# A nanobody on the helical surface of an Oceanispirochaeta protein

The surface covered by the nanobody consisted of two helical stretches and the loops that followed them. Leucine, valine, alanine and phenylalanine side chains lay among glutamines and aspartates, with glycines in the loops. It belonged to a dinitrogenase iron-molybdenum cofactor biosynthesis domain-containing protein from Oceanispirochaeta.

Target sequence: MILALCSKGTDLDSELDERFGRCENFLIYDTEEETFLSLKNMAKDEAGGAGLLAVQLIVDQGAGVLIAPEVGPQGMDALIQFGIPVFKQGKSKTANAAIKAWSNHQLPLIEKNKSTGLRRA

Starting nanobody: QVQLQESGGGLVQAGGSLRLSCAASGTINSNSVMGWYRQAPGKEREFVATITGKGFARYADSVKGRFTISRDNAKNTVYLQMNSLKPEDTAVYYCAVLILGRSFELYWGQGTQVTVSS

Structure prediction before any mutation:
């Protein structure tokens, strides 16, 4: 399973960021290999659309789960369509703490909006 | 504008196999995600599988281990190999292209019927 996390730093002991679309870095954690990489969030400085660009960044890394603070409505709609569940990072201080809490089923799933967001182009 | 054309649907016995294909025409970028969704009578359209341009595949739990998504980037074509089909898999299957950027764009095919008889 590939997890994506929002981080202020570049390693698993780093403090989690309180923002999704404008976080400093994404940490991409492979639960099977128990390895990670950090990805600078190039979307954080965009004038608009940072949430969707952030979704693109983690999707391109093969993320299957997002552990995050609040995610905006457009980002949530996209994550739902990609089949990527979003868990609240809650009170977890570090990426390590959040990964552990997630693996123990201690993080709540962020509820879906009743609107599907599916529209014809 | 992206247009999608599905093929490969039909009637099959339970335990059988089908392979769906969907070709995309028009402009899609290398960051597009292609996928399959389905809608059974009386139900909402649901996620089945997606695949990124880099080949990362994701599956709904209900199809994992039975269905395989693949993609030919040169042909802008996505495939769904459906094995061990069950009557519960009966639905209209839709191809989709998901494009992210400053805005979210979602394009749908017309759908192809898959019917699994017991």
């Amino acid at each position: 399973m590939i997890l994506a996390l929002c981080s202020k730093g570049t390693d698993l002991d780093s403090e989690l960021d309180e923002r999704f679309g404008r976080c400093e870095n994404f940490l991409i954690y492979d639960t099977e290999e128990e390895t990670f990489l950090s990805l600078k969030n190039m979307a954080k400085d965009e004038a608009g659309g940072a949430g969707l660009l952030a979704v693109q960044l983690i999707v391109d890394q093969g993320a299957g789960v997002l552990i995050a603070p609040e995610v905006g409505p457009q980002g949530m709609d996209a994550l739902i369509q990609f089949g990527i569940p979003v868990f609240k990072q809650g009170k977890s201080k570090t990426a390590n703490a959040a990964i552990k809490a997630w693996s123990n089923h201690q993080l709540p799933l962020i509820e879906k909006n009743k609107s599907t967001g599916l529209r014809r182009a | 504008q992206v247009q999608l054309q599905e093929s490969g649907g039909g009637l099959v016995q339970a335990g059988g196999s089908l392979r769906l294909s969907c070709a995309a025409s028009g402009t899609i970028n290398s960051n597009s995600v292609m996928g399959w969704y389905r809608q059974a009578p009386g139900k909402e359209r649901e996620f089945v599988a997606t695949i990124t341009g880099k080949g990362f595949a994701r599956y709904a739990d209900s199809v994992k281990g039975r269905f395989t998504i693949s993609r030919d980037n040169a042909k802008n074509t996505v495939y769904l190999q459906m094995n061990s089909l069950k009557p519960e898999d009966t639905a209209v299957y839709y191809c989709a292209v998901l494009i992210l950027g400053r805005s979210f764009e979602l394009y749908w095919g017309q759908g192809t019927q898959v019917t699994v008889s017991s």

Numbering runs sequentially along each chain and follows no antibody scheme. At the start, the binder's CDR3 laid Leu98, Leu100 and Phe104 against the helices, and its Val33 in CDR1 met target Phe82. CDR2 covered the stretch from target Val59 to Gly64, while the binder's framework residues Tyr37 and Phe47 reached target Gln81 and Gly83.

All structures here were modeled, so every effect on binding is a prediction and not a measurement. Each mutant was built on the baseline, the best design up to that point, and compared with it.

## CDR3 and CDR2 along the helices

L100H, in CDR3, lowered predicted affinity. The binder's leucine had rested against target Val55, Gln56 and Phe82, whereas the histidine mutant could not be placed reliably on the target. A polar imidazole was probably a poor partner for the valine and phenylalanine there.

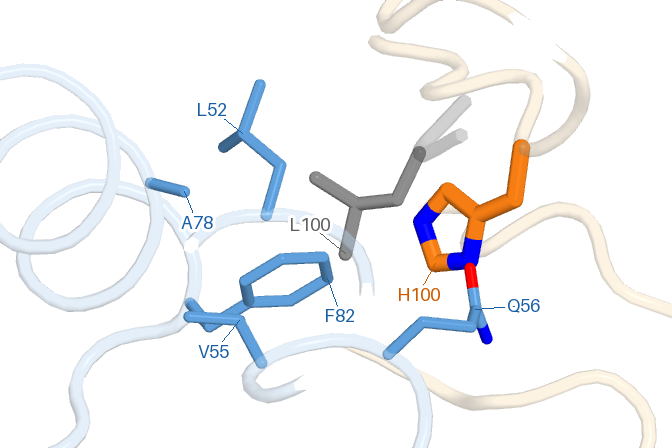
L100H overlaid on the earlier pose, with the old side chain in gray, the new one in orange and target residues, including Val55, Gln56 and Phe82, in blue. Here and below, any dashes link polar atoms that lie close in one sampled model; the text counts only contacts that most of the models share.

With K54N+F56Y in CDR2, predicted affinity was about the same. Binder Lys54 had only grazed target Asp60, and asparagine formed a hydrogen bond to that residue's backbone. Tyrosine covered target Asp60, Gln61 and Gly62 just as phenylalanine had. An added hydrogen bond thus brought no evident net gain, and neither substitution was kept.

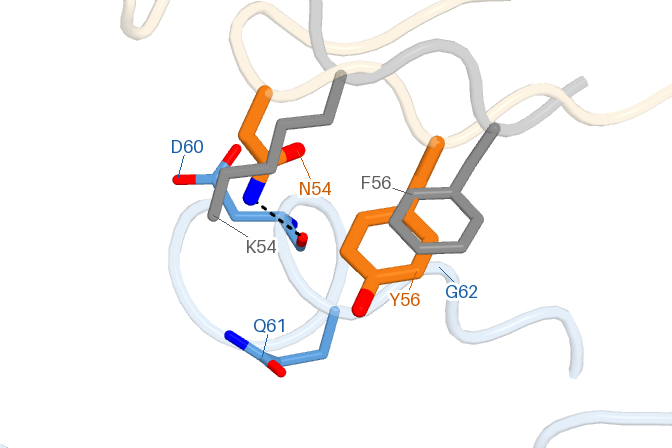
K54N+F56Y beside target Asp60, Gln61 and Gly62.

The CDR2 mutant T50S was predicted to bind worse. Threonine had made only marginal contact with target Phe82, and the serine version gave no dependable binding geometry. The missing methyl group may have supported local packing, but so faint a contact did not explain the loss.

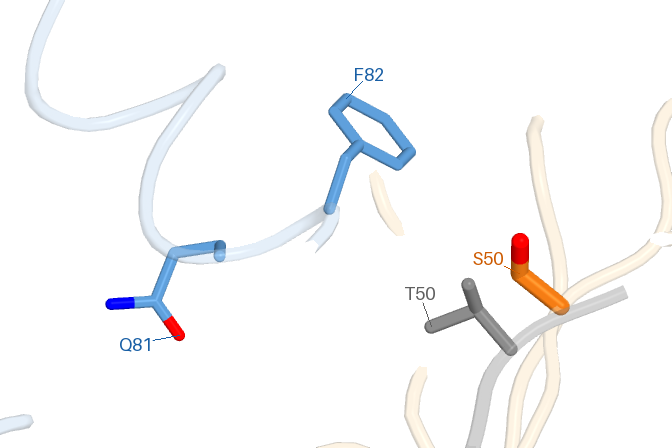
T50S near target Gln81 and Phe82.

## The margins of CDR3 and CDR2

G101R+L106G was predicted to destabilize the complex. In the binder's CDR3, Gly101 had brushed target Leu52 and Leu53, and Leu106 had brushed target Gln81 and Ala121. The mutant's placement was uncertain. Removing one glycine and introducing another could have changed the loop's preferred shape, although the two effects could not be separated.

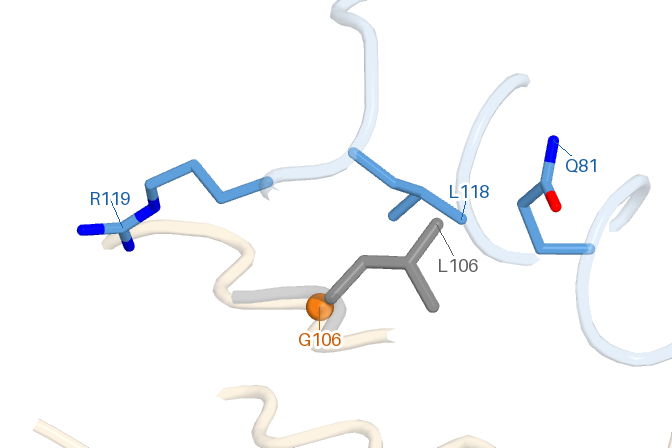
L106G with target Gln81, Leu118 and Arg119.

L106Q gave a far higher predicted affinity and became the baseline. The glutamine itself made only slight contact with target Gln81, and the leucine's faint contact with target Ala121 disappeared. The gains lay elsewhere: binder Thr50 now pressed against target Phe82 and hydrogen-bonded to its backbone, and the backbone of binder Phe104 bonded to target Gln74. A polar residue at this margin may have let the rest of the binder settle more closely.

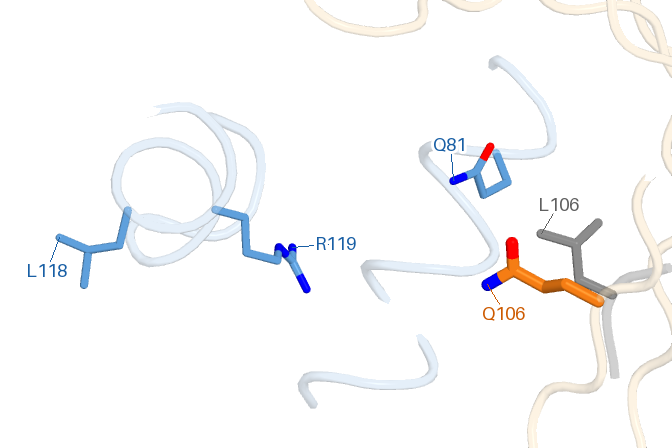
L106Q with target Gln81, Leu118 and Arg119.

F56Y alone left predicted affinity essentially unchanged and was not carried forward. Either ring at this CDR2 position lay against target Gln61 and Gly62, suggesting that the shared aromatic face made the contact and the hydroxyl mattered little.

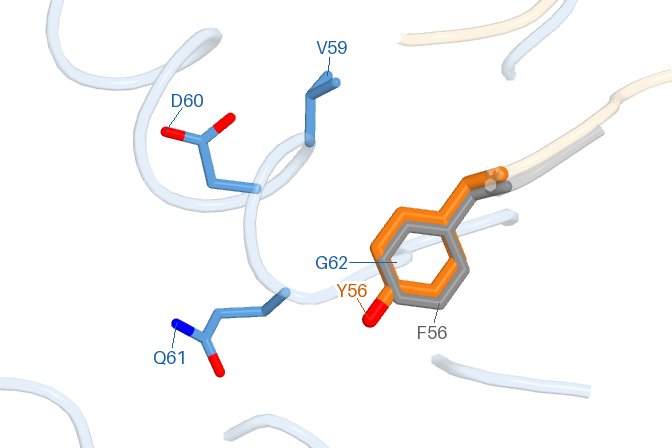
F56Y beside target Val59, Asp60, Gln61 and Gly62.

## The patch around target Phe82

V33I+L100G was predicted to bind far worse. Binder Val33 and Leu100 had both touched target Phe82, with the leucine also covering target Val55 and Gln56, and no trustworthy arrangement emerged for the mutant. Glycine would have left that patch bare and loosened CDR3, though crowding by the larger isoleucine in CDR1 could also have contributed.

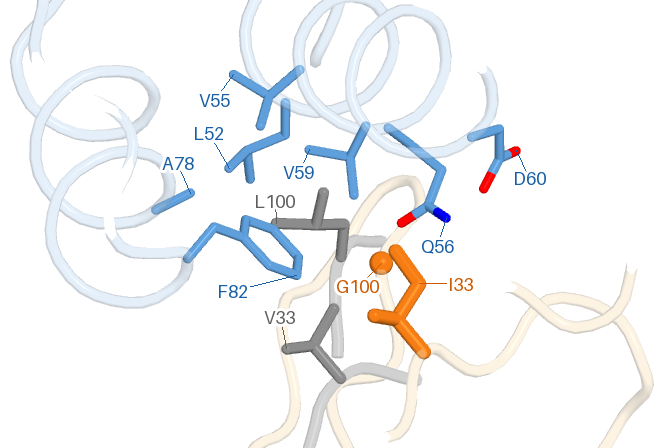
V33I+L100G among target residues including Val55, Gln56, Val59 and Phe82.

Predicted affinity was also much lower with L100F. The ring retained the leucine's contacts with target Val55, Gln56 and Phe82 and added target Leu52, but its neighbors rearranged. Binder Thr50 lost its hydrogen bond to target Phe82, and binder Arg58 traded a bond with the backbone of target Gly64 for one with that of Phe82. At target Gln81, binder Gln106 gained packing while Leu98 lost it. The ring seemed too bulky or too flat to fit without disturbing its surroundings, so hydrophobicity alone was apparently insufficient.

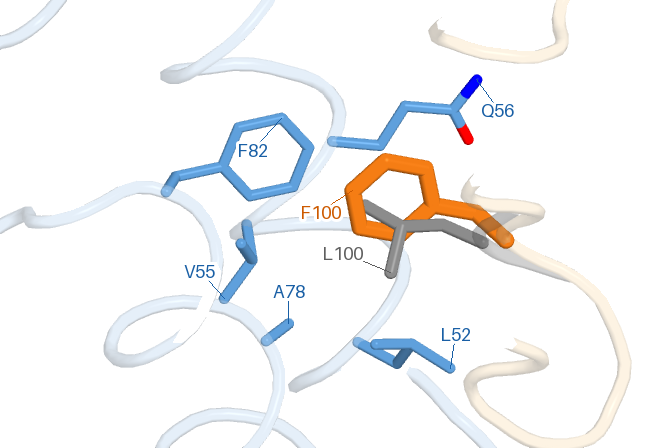
L100F against target Leu52, Val55, Gln56 and Phe82.

V33E+F104S was predicted to destabilize the complex severely. Binder Val33 had leaned on target Phe82, while binder Phe104 had spanned target Leu52, Asp77, Ala78, Gln81 and Phe82 and bonded through its backbone to target Gln74. The mutant could not be positioned with confidence. A charge beside a nonpolar ring and the removal of a broad packing surface were both plausible causes.

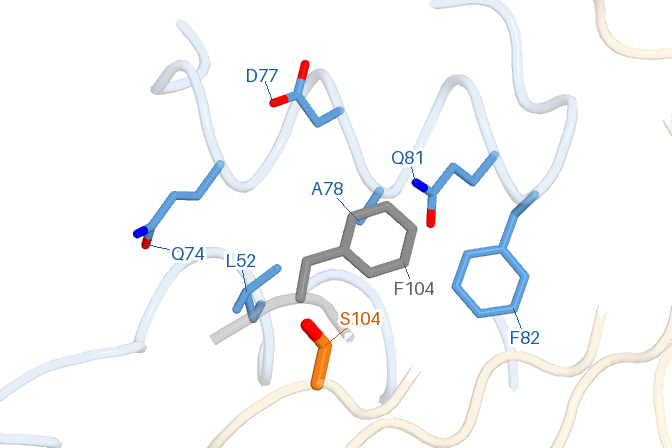
F104S with target Leu52, Gln74, Asp77, Ala78, Gln81 and Phe82.

For L98E+L100E, predicted affinity fell sharply. The two CDR3 leucines had shared target Phe82, with Leu98 also meeting target Gln81 and Leu100 meeting target Val55 and Gln56. No reliable complex was obtained with the glutamates. Burying two carboxylates would mean stripping away their water with no positive partner in this patch, a likely reason for the drop. The baseline still carried only L106Q.

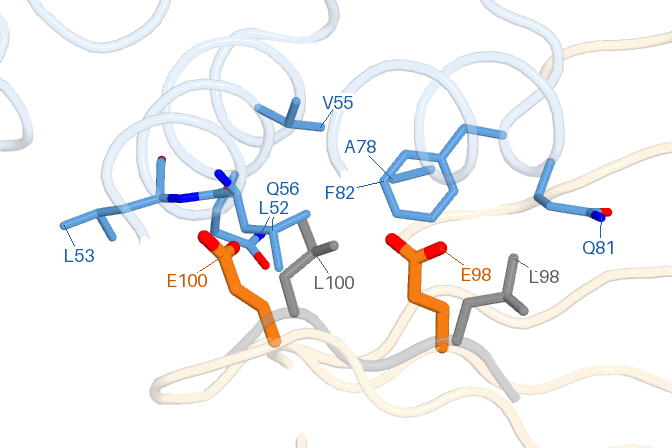
L98E+L100E overlaid on the earlier pose, near target Val55, Gln56, Gln81 and Phe82.

## CDR2 at the target backbone, with CDR3 alongside

R58N+R102P was predicted to bind better, and both substitutions entered the baseline. In CDR2, binder Arg58 had lain against target Gly64 and hydrogen-bonded to the backbones of target Gly64 and Gly83. The shorter asparagine bonded to the backbone of target Phe82 instead. In CDR3, binder Arg102 had skimmed target Gly48 and Leu52, and proline skimmed only the latter. A compact amide may have suited the helix end, or proline may have stiffened the loop, but neither was tested alone.

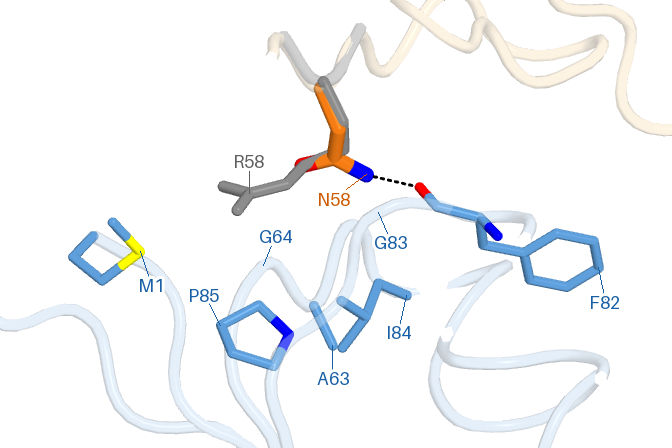
R58N among target residues including Gly64, Phe82, Gly83 and Ile84.

N58K lowered predicted affinity. Lysine gave up the bond to target Phe82 and reached back to target Gly64, touching it and bonding to its backbone much as arginine had. Because binder Pro102 stayed in place, this comparison suggested that a short neutral side chain served position 58 better than a long positive one.

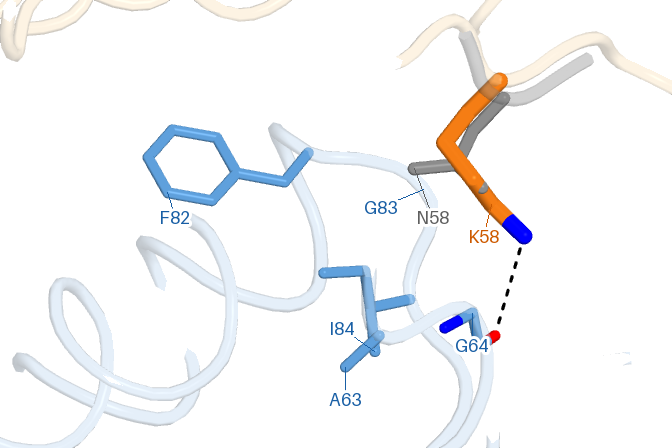
N58K near target Gly64, Phe82 and Gly83.

The mutant F56I+F104L was predicted to bind worse. Binder Ile56 touched target Asp60, whereas the ring had covered target Gln61 and Gly62. Binder Leu104 kept target Leu52, Asp77 and Ala78 and the backbone bond to Gln74, but no longer reached Gln81 or Phe82. Binder Thr50 also lost its bond to target Phe82, and binder Leu100 drew away from target Val55. Replacing both rings appeared to thin the packing, without showing which mattered more.

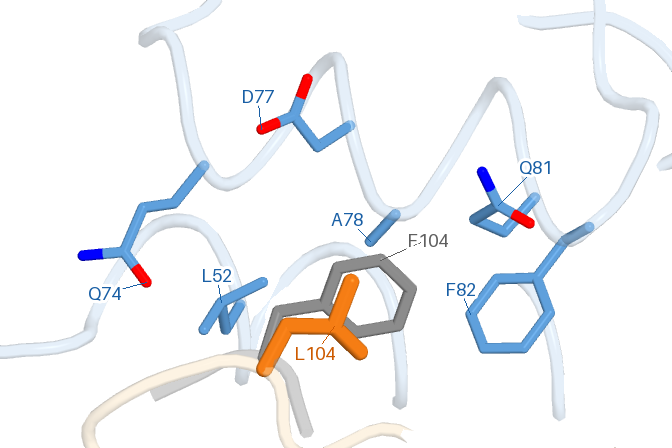
F104L with target Leu52, Gln74, Asp77, Ala78, Gln81 and Phe82.

## Target Gln56 and Asp60

N31D+L100R was predicted to destabilize the complex greatly. In CDR1, binder Asn31 had lightly touched target Gln56 and Asp60, and aspartate kept only the touch on Asp60. Binder Arg100 formed a salt bridge with target Asp60 and still met Gln56, but abandoned Val55 and Phe82. The binder shifted: its Gly101 gained a backbone bond to target Gln56, its Thr50 lost packing against target Phe82, and its Phe104 lost target Gln74 and Asp77. The new polar contacts apparently did not repay the lost packing, and placing Asp31 near a like charge may have added to the cost.

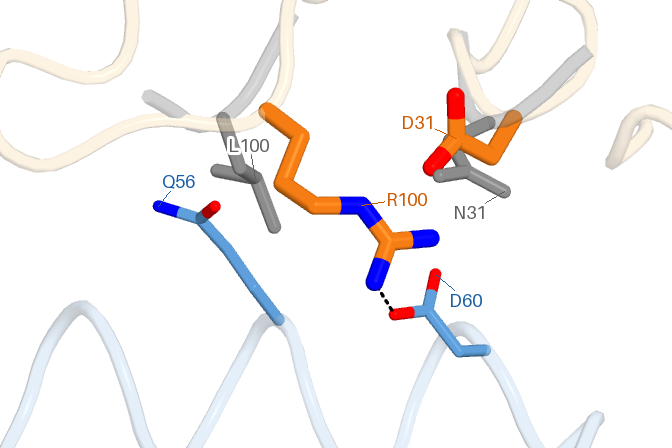
N31D+L100R near target Gln56 and Asp60, with the old binder overlaid on the new pose.

## Side chains facing target Gln81 and Gln61

Predicted affinity was higher with N29S+L98F, which became the baseline. Binder position 29, in CDR1, made no persistent target contact before or after. Binder Phe98 met target Gln81 and Phe82 as leucine had, perhaps filling the space more fully. Elsewhere, the backbone of binder Asn31 bonded to target Gln56, and binder Thr52 and Lys54 settled against target Val59 and Asp60, respectively. The ring offered the more direct explanation, but an effect of serine on the shape of CDR1 remained possible.

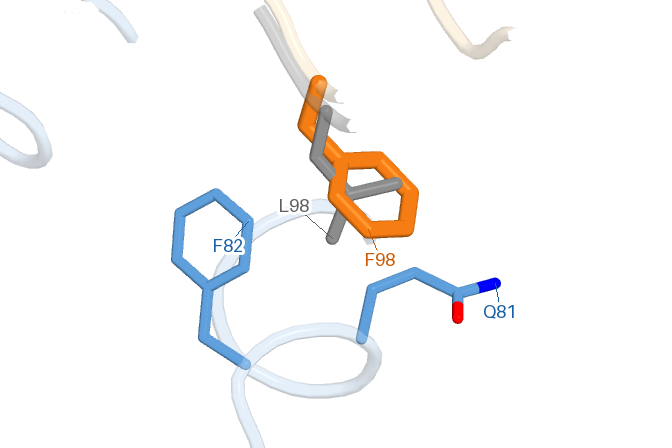
L98F against target Gln81 and Phe82.

F104L by itself made little difference to predicted affinity and was not retained. Leucine held on to target Leu52, Asp77 and Ala78, while the contacts with target Gln81 and Phe82 and the bond to Gln74 vanished. This tolerance hinted that F56I had caused the earlier loss with F56I+F104L. The baseline had changed since then, however, and binder Phe98 might now have compensated.

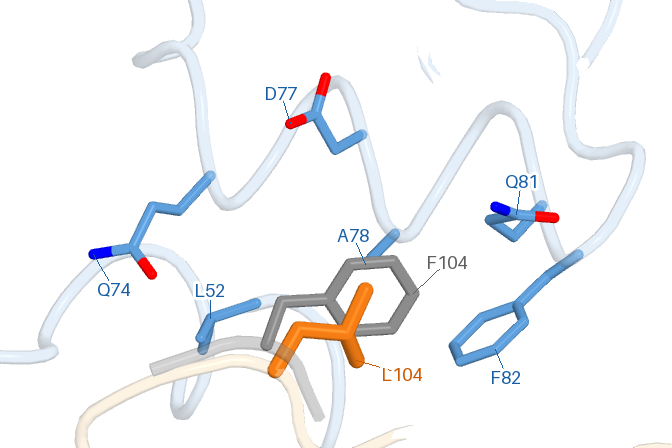
F104L beside target Leu52, Gln74, Asp77, Ala78, Gln81 and Phe82.

F56S+F98V was predicted to bind worse, so the baseline stood. Binder Ser56 hydrogen-bonded to the backbone of target Asp60, replacing a ring that had covered Asp60, Gln61 and Gly62, and binder Lys54 gained a salt bridge to the same aspartate. Binder Val98 still touched target Gln81 and Phe82, but binder Phe104 lost its contact with Phe82. Once more, polar gains seemed unable to offset a smaller packing surface, though the cost could not be assigned to either substitution.

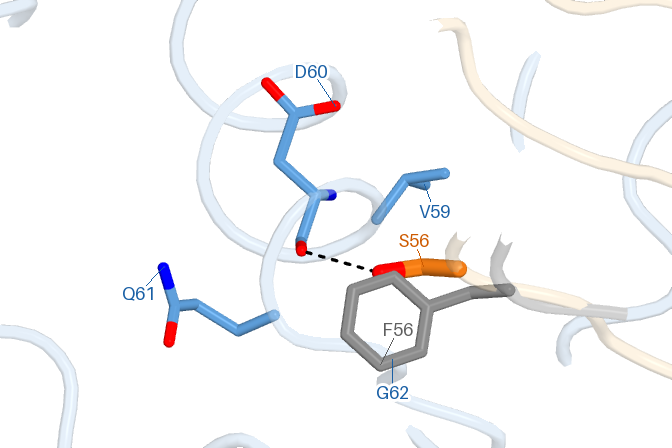
F56S beside target Val59, Asp60, Gln61 and Gly62.

## The whole interface

The best design carried N29S+R58N+L98F+R102P+L106Q. It was predicted to bind far better than the starting nanobody, and its interface was modeled with confidence.

Final nanobody: QVQLQESGGGLVQAGGSLRLSCAASGTISSNSVMGWYRQAPGKEREFVATITGKGFANYADSVKGRFTISRDNAKNTVYLQMNSLKPEDTAVYYCAVFILGPSFEQYWGQGTQVTVSS

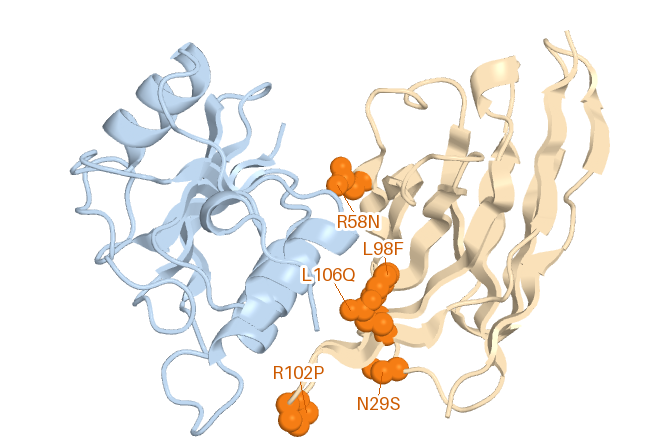
The final complex, with the target in pale blue, the binder in pale orange and the side chains that differ from the start as orange spheres.

The predictions favored a nonpolar enclosure around target Phe82, built from binder Val33, Phe47, Thr50, Phe98, Leu100 and Phe104. Leucine at binder position 100 outperformed both histidine and phenylalanine, and threonine at 50 outperformed serine. Large hydrophobic residues suited 98 and 104, with leucine tolerated at 104 when 98 was phenylalanine.

Around that core, the predictions favored a binder with an aromatic ring at 56 over target Gln61 and Gly62, a short amide at 58 for the backbone of target Phe82 and Gly83, and glutamine over leucine at 106. Binder Ser29 and Pro102 arrived only in pairs, so their own value remained unknown. The predictions argued against putting charges into the core, changing the size or shape of Leu100, and trading broad packing for a hydrogen bond or salt bridge to target Asp60.